The surface of Ribonuclease 3 from Chlorobium luteolum that this nanobody covered was mostly helical, with acidic and basic side chains lying among a few hydrophobic ones, and some loop residues. The structures were models, and every effect on binding drawn from them should be read as a prediction rather than a measurement.

Target sequence: MEPLWHKLSALPFFSSRPEKWEGSGAPPSLTAFIRSLFKGKALSLELYATALTHRSMVHDTTAPEITRSNQRLEFLGDSVLGLIISEYLYRRFPEGTEGELSSYRAKIVNGKSLAGFARNLDLGIHLIIGESADQQRIRTSTSTLADAFEALTGAIYLDRGLDAVREFIEEQIIDSPAFEAMVSTENNHKSRLIEHTQSHQLPPPVYTVLSEEGAEHEKTFTIEVSCNGRRLGRGTALRKKDAEQLAAEEAMGALERALTGDVAEDTPAPEETGRG

Starting nanobody: EVQLVESGGGLVQAGGSLRLSCAASGFTFSEYAVGWYRQAPGKQRVVVASIWSGGKTRYPDSVKGRFTISRDNAKNTVYLQMNSLKPEDTAVYYCAKEFWSGRFYDHWGQGTQVTVSS

Here is the predicted structure of the unmutated complex.
């Protein structure tokens, strides 16, 4: 039985695929696109061709031998993407409630967001779509693009495993400008400070209670946050959690104003999750 | 049982070079990111190099250009080439199995001492 890739490569669609837009240059072939995702490493092209095959190819009378689209890879990729994003959020927001983590995940892995990430990759021009189908509508469809992103994730998982998926997700989602907006809120400055330390490979922030003053039912807490040995912010509130948020807010403000001190230390160890 | 065994530490003069090795066992080495960390006396442990299973590397600015991480998946070994060493590089160096390159780890070894004299 012939591999799906050989059958797809013989079809006119492969020879006429739309260009990857880089200004004035010609777009790479499908093979060159897939290899660019992994810096030229050899990959199984059959899995990736399937991940880019829209369901309209299954009903295409010009290619009756094509019996599968990306739908099964999308099914797998949905679970893999959910796992990897949940894993990241769990570690990034150790004080986050299940509700907060679920909210962030929903913002990241919804169809609109995934279609946005797919557009950043120019994924639509690489889709393999049946000749009779409305090419431009399908290539720009939010649902089609989101499905292809999930299917591509599934293909990466099957071809190279979870670490390759993490690397892909880091590059395409975590490092994207849109990601900060999805996980940032004005009232979650502790989480913003944690992201700052991780992205700069610094130690996690340390919160220290400096004082507790007042009557028991009106007690105030003053808390200071430090990062890499530098005192960056202080907050006072009736609840420790609120004082911590205020300290983190001041620290983020100080960091945004181009810190007043020098940072000479190496990047600290990331948070350990198991025994070592 | 996950084990990570560092070697190659020692005493070296400032400006010198040293190559650390880490032998890994008890997990599928080729499926994980790995990294090198260091801890000076009284300081927090900090990452100095990390490498994805696919070979992409990350370094903090303090060692970029001086340190090079590499891996040999066939030998389950990760290396750290340290050049242009400074007294500030004096620390215990650990290798770690990373869950997410340069961000999260779950195991590390016993460490190897590196001492850079002025």
């Amino acid at each position: 039985m012939e591999p799906l890739w050989h059958k797809l490569s013989a079809l006119p669609f492969f020879s006429s695929r739309p260009e990857k837009w880089e200004g004035s240059g010609a777009p790479p072939s499908l093979t060159a696109f897939i290899r660019s995702l992994f810096k030229g490493k050899a990959l199984s092209l059959e899995l990736y061709a399937t991940a880019l095959t829209h369901r309209s190819m299954v009903h295409d009378t010009t290619a009756p031998e094509i019996t599968r689209s990306n739908q099964r890879l999308e099914f797998l990729g949905d679970s893999v993407l959910g796992l990897i994003i949940s894993e990241y959020l769990y570690r990034r927001f150790p004080e986050g409630t299940e509700g907060e983590l679920s909210s962030y995940r929903a913002k990241i892995v919804n169809g609109k967001s995934l279609a946005g990430f797919a557009r950043n990759l120019d994924l639509g021009i690489h889709l393999i779509i049946g000749e009779s189908a409305d090419q431009q509508r399908i290539r720009t469809s939010t649902s089609t693009l989101a499905d292809a992103f999930e299917a591509l994730t599934g293909a990466i998982y099957l071809d190279r495993g979870l670490d390759a998926v993490r690397e892909f997700i880091e590059e395409q989602i975590i490092d994207s400008p849109a990601f900060e907006a999805m996980v940032s809120t004005e009232n979650n400055h502790k989480s913003r400070l944690i992201e700052h330390t991780q992205s700069h490979q610094l130690p996690p922030p340390v919160y220290t209670v400096l004082s507790e003053e007042g009557a028991e039912h009106e007690k105030t807490f003053t808390i200071e946050v430090s990062c890499n040995g530098r005192r960056l912010g202080r907050g006072t509130a009736l609840r420790k959690k609120d004082a911590e948020q205020l300290a983190a807010e001041e620290a983020m403000g100080a960091l945004e104003r181009a810190l007043t001190g020098d940072v000479a230390e190496d990047t600290p160890a990331p948070e350990e999750t198991g025994r070592g | 049982e996950v084990q990570l065994v560092e070697s190659g530490g020692g005493l070296v003069q400032a400006g010198g070079s040293l190559r650390l090795s880490c032998a890994a066992s008890g997990f599928t080495f080729s499926e994980y990111a790995v990294g090198w960390y260091r801890q000076a006396p009284g300081k927090q442990r900090v990452v100095v190099a990390s490498i994805w299973s696919g070979g992409k590397t990350r370094y903090p600015d303090s060692v970029k250009g001086r340190f090079t991480i590499s891996r040999d998946n066939a030998k389950n070994t990760v290396y750290l080439q340290m050049n242009s060493l400074k007294p500030e590089d004096t620390a215990v160096y650990y290798c770690a199995k990373e869950f997410w390159s340069g961000r999260f780890y779950d195991h590390w070894g016993q460490g190897t001492q590196v001492t850079v004299s002025s």

Residues were numbered sequentially along each chain, without an antibody numbering scheme. The site took in target helices around Glu87 to Arg92 and Asp163 to Asp175, and a stretch around Gln198 to Pro203. Each step made one replacement in the best design so far.

Following Trp52His, in CDR2, the binder was predicted to bind much more weakly than the starting design. The tryptophan had rested against the target's Asp163, Arg166, Glu167 and Glu170, whereas the histidine variant could not be placed reliably. The smaller, more polar ring may have covered too little of this helix. Trp52 stayed.

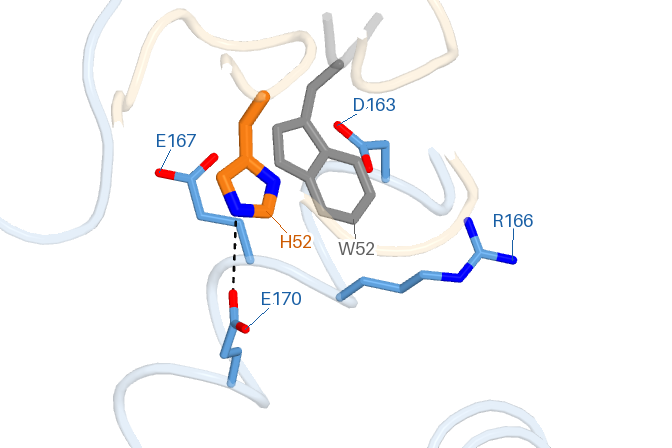
Trp52His, with the old side chain in gray, the new one in orange, and target Asp163, Arg166, Glu167 and Glu170 in blue. Each close-up shows one of several predicted models, with close polar atoms joined by dashes; some don't hold up in repeat predictions, and the text doesn't count them.

Arg103Leu, in CDR3, was a large loss for predicted binding. The arginine had lain against target Tyr88 and formed a salt bridge with Glu170; with leucine, no dependable complex emerged. Leucine can offer nonpolar contact but cannot pair with a carboxylate, so the missing charge and reach were plausible causes. Arginine was retained.

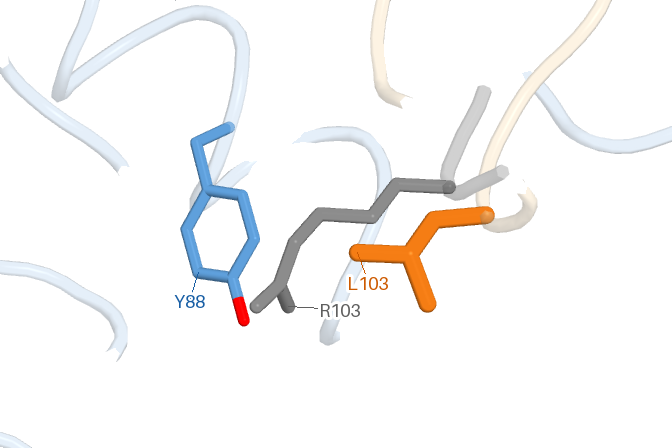
Arg103Leu beside target Tyr88, with the old binder laid onto the new pose.

As far as modeled binding went, Asp106Tyr in CDR3 was highly detrimental and was dropped. The aspartate had only grazed Glu272, Thr273 and Gly274 near the target's C terminus, yet tyrosine left the binder's position uncertain. Such faint contacts did not explain so large an effect.

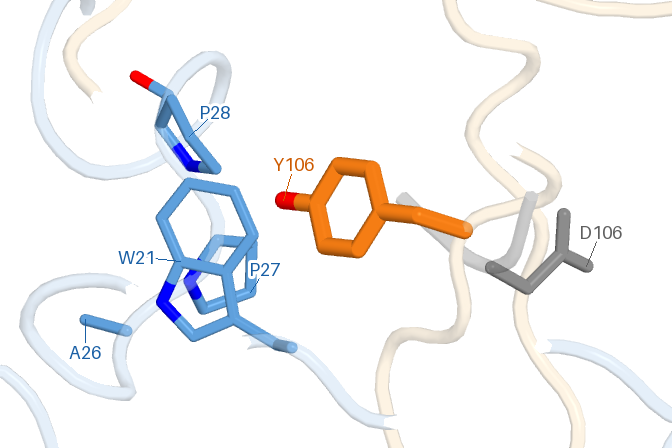
Asp106Tyr with target Trp21, Ala26, Pro27 and Pro28, the old binder superimposed on the new pose.

The prediction for Trp52Tyr placed it above the best design so far, and it was carried forward. Tyrosine kept the tryptophan's packing against target Arg166, Glu167 and Glu170, gave up that against Asp163, and added a hydrogen bond to Glu170. The binder shifted: its Ala33 backbone now hydrogen-bonded to target Asp163, its Trp100 did so to target Glu87, and its Arg103 leaned on target Glu170. Tyrosine probably suited this site by combining a broad ring with a hydroxyl that reached farther than histidine could.

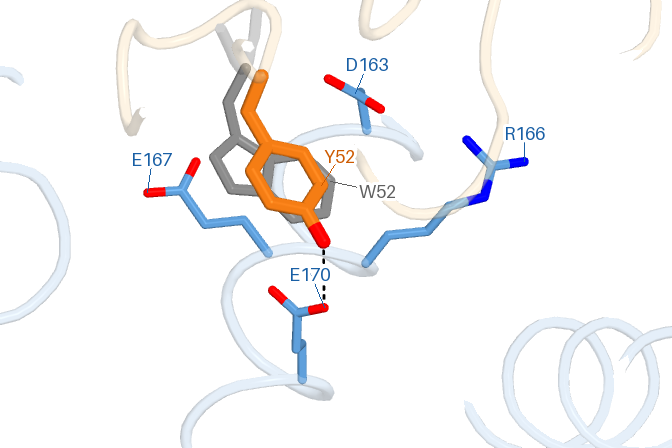
Trp52Tyr with target Asp163, Arg166, Glu167 and Glu170.

Following Arg58Tyr, in CDR2, the binder was expected to bind far more weakly, so arginine remained. It had formed a salt bridge with target Glu170, while the tyrosine variant found no convincing placement. A rigid, bulky ring may have fitted poorly where a flexible chain had been.

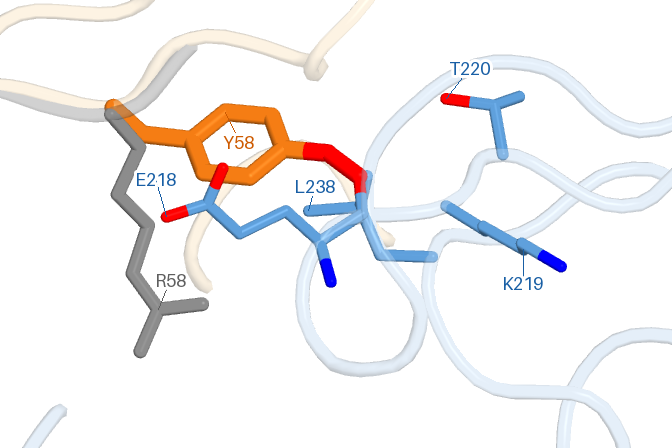
Arg58Tyr with target Glu218, Lys219, Thr220 and Leu238, the old binder overlaid on the new pose.

Phe104Met, in CDR3, was a severe loss for computed binding. The phenyl ring had sat against target Tyr88, Arg91 and Arg92, and methionine gave no trustworthy model of the complex. Both side chains are hydrophobic, which suggested that these aromatic and arginine neighbors favored a flat ring in particular. Phe104 was kept.

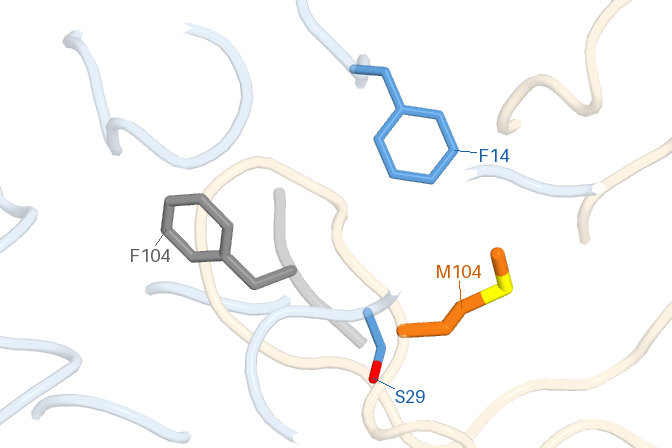
Phe104Met with target Phe14 and Ser29, the old binder laid onto the new pose.

For predicted binding, Trp100Glu in CDR3 was strongly detrimental and was discarded. The indole had contacted target Ile84, Tyr88, Arg166, Ile169, Glu170 and Ile174 and donated a hydrogen bond to Glu87, thereby spanning two helices. With glutamate, the binder had no well-defined position. The replacement presumably removed extensive nonpolar contact while bringing a negative charge toward the target's glutamates.

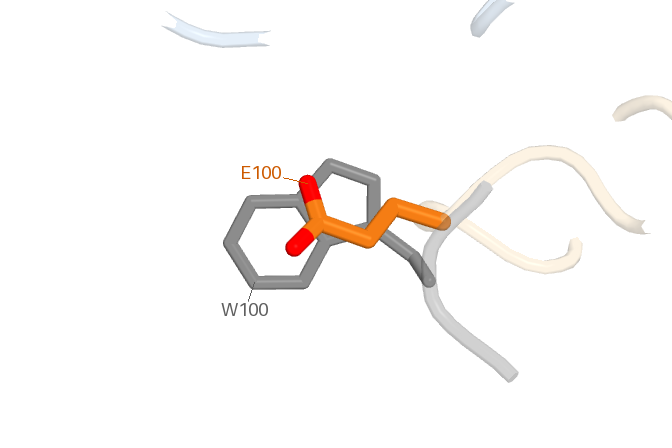
Trp100Glu, with the old binder superimposed on the new pose and no target residue near enough to draw.

Modeling ranked Phe99Val, also in CDR3, above the best design so far, and it joined Trp52Tyr. Phenylalanine had packed against target Arg91 alone, whereas valine met Glu87, Arg91 and Arg166. Elsewhere, binder Pro60 reached target Gln201, and binder Arg103 gained packing and a backbone hydrogen bond with target Gln198. The compact, branched side chain may have let the loop settle more closely against both helices.

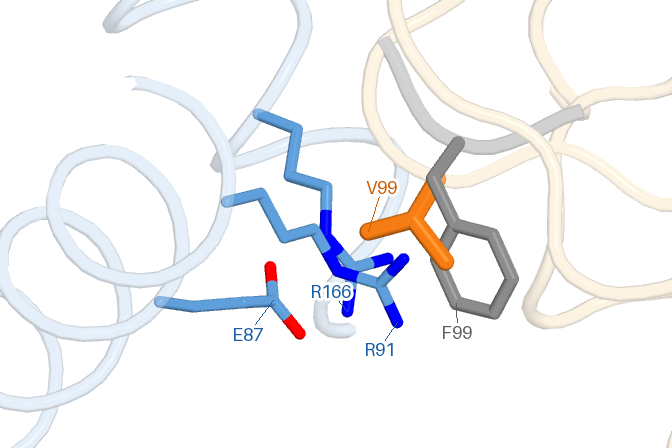
Phe99Val with target Glu87, Arg91 and Arg166.

Following Tyr59Ser, in CDR2, the binder was predicted to bind about as strongly as before, and Tyr59 stayed. Either side chain merely brushed target Gln201, so the ring probably contributed little. Binder Arg45 gained a salt bridge to target Glu272, while binder Ala33 lost its hydrogen bond to target Asp163 and some framework packing changed. These differences apparently canceled.

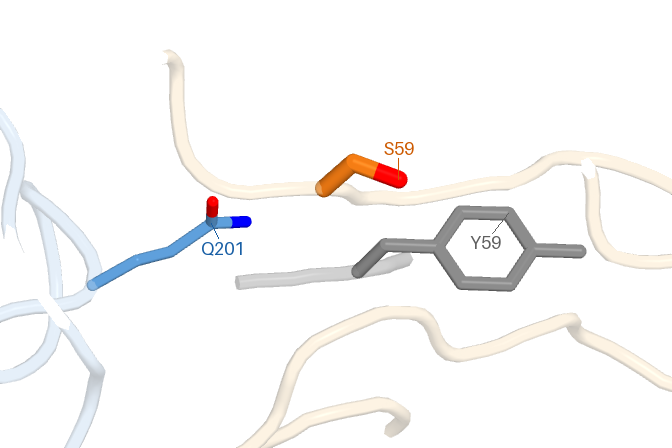
Tyr59Ser with target Gln201.

Arg58Gln was roughly binding-neutral in the models and was not adopted. Arginine by then formed salt bridges with target Glu170 and Asp175, whereas glutamine scarcely reached Glu170. The binder moved, and its framework lost contacts with target Gln201 and Pro203 but gained others with Ser199, Ala269 and Pro270. The salt bridges therefore seemed dispensable, perhaps because the new contacts compensated.

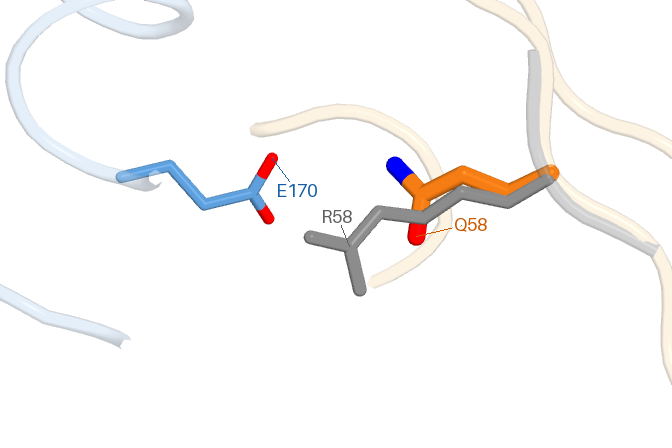
Arg58Gln with target Glu170, the old binder overlaid on the new pose.

As far as predicted binding went, Arg58Lys was beneficial, and it was added to Trp52Tyr+Phe99Val. Lysine preserved the salt bridge to target Glu170, gave up the one to Asp175, and lay against Gln201, a contact that binder Val47 lost. Taken with the tyrosine and glutamine results, this suggested that the position accepted flexible polar chains, among which the slender, charged lysine fitted best.

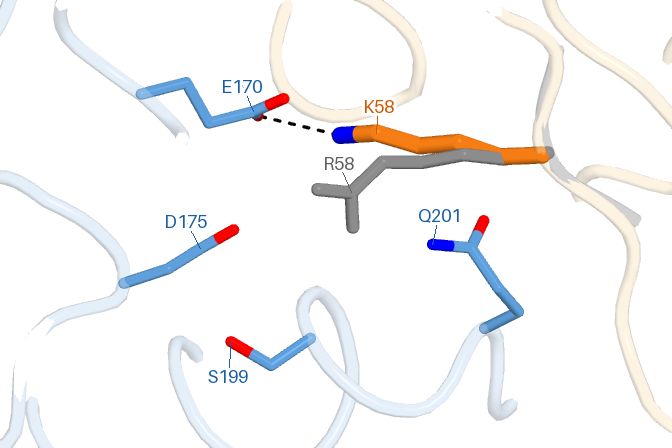
Arg58Lys with target Glu170, Asp175, Ser199 and Gln201.

The computed result for Trp100Val put it far below the best design so far, and tryptophan remained. In place of the indole's broad packing around target Ile84, Tyr88, Ile169 and Ile174 and its hydrogen bond to Glu87, there was no credible bound arrangement. Since nonpolar valine fared badly, as glutamate had, the site probably required the size and shape of the indole, and possibly its hydrogen bond.

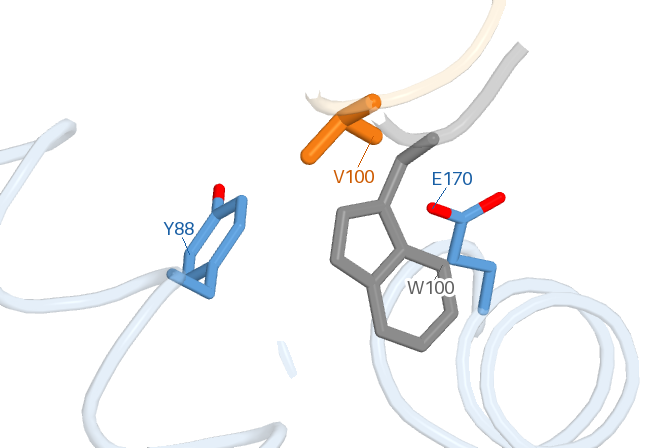
Trp100Val with target Tyr88 and Glu170, the old binder laid onto the new pose.

Following Val99Asp, the binder was expected to hold the target much more weakly, so valine was kept. It had nestled against target Glu87, Arg91 and Arg166, but the aspartate variant could not be positioned with confidence. Although the arginines might seem to invite an acid, repulsion from Glu87 and the cost of stripping water from a carboxylate may have outweighed that attraction.

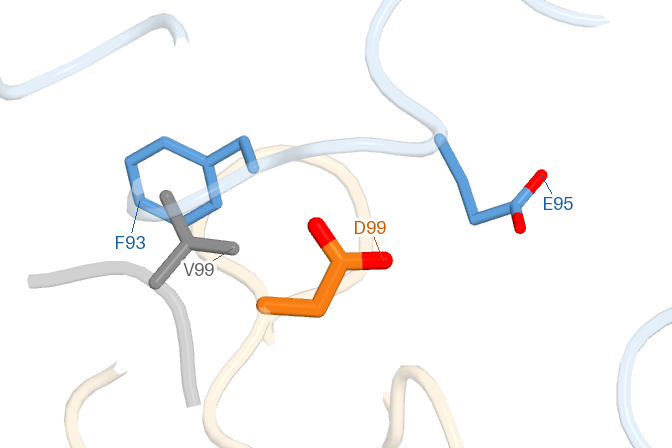
Val99Asp with target Phe93 and Glu95, the old binder superimposed on the new pose.

Lys56Asn, in CDR2, was a loss for modeled binding, and lysine stayed. Asparagine maintained the lysine's packing against target Glu167 and added a hydrogen bond to it. However, the binder shifted, gaining framework contacts with target Gln201 and Pro270 while its Ala33, Val46 and Tyr52 lost their respective contacts with target Asp163, Pro203 and Arg166. Those losses, or the removal of positive charge beside an acidic helix, may have cost more than the new bond supplied.

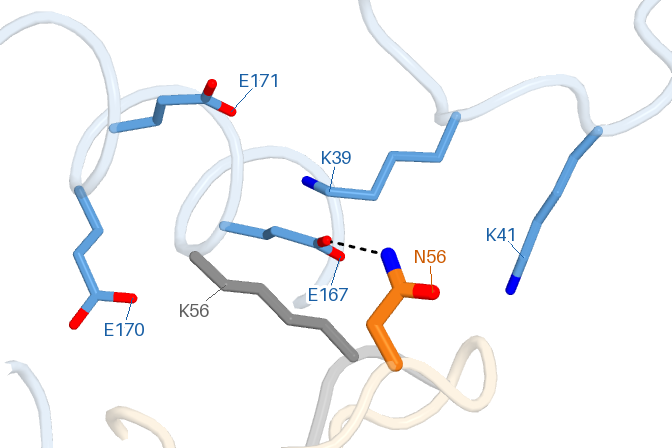
Lys56Asn with target Lys39, Lys41, Glu167, Glu170 and Glu171.

The best design overall was Trp52Tyr+Arg58Lys+Phe99Val. Its predicted binding was far better than that of the starting design, and its interface was modeled with moderate confidence.

Final sequence: EVQLVESGGGLVQAGGSLRLSCAASGFTFSEYAVGWYRQAPGKQRVVVASIYSGGKTKYPDSVKGRFTISRDNAKNTVYLQMNSLKPEDTAVYYCAKEVWSGRFYDHWGQGTQVTVSS

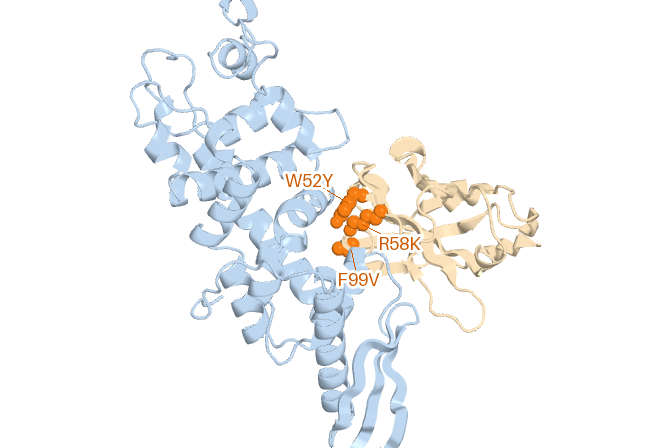
The whole final complex, with the target in pale blue, the binder in pale orange, and the side chains that differ from the start as orange spheres.

The predictions favored a binder whose CDR3 presented large rings to the target surface around Tyr88: tryptophan at position 100, reaching the isoleucines and Glu87, and phenylalanine at 104, against Arg91 and Arg92. Beside them, position 99 did best with a small, nonpolar valine. They also favored surrounding target Glu170 with complementary binder groups, namely an aromatic hydrogen-bond donor at 52, a lysine at 58, and an arginine at 103, which in the final model also paired with target Asp175 and Glu195. Lysine was preferred at binder position 56 and aspartate at 106, where it ultimately formed a salt bridge with target Arg91, while position 59 tolerated the loss of its ring.

The binder replacements that the models argued against were smaller or nonaromatic side chains at 100 and 104, acids at 99 and 100, histidine at 52, leucine at 103, tyrosine at 58 or 106 and, less severely, asparagine at 56.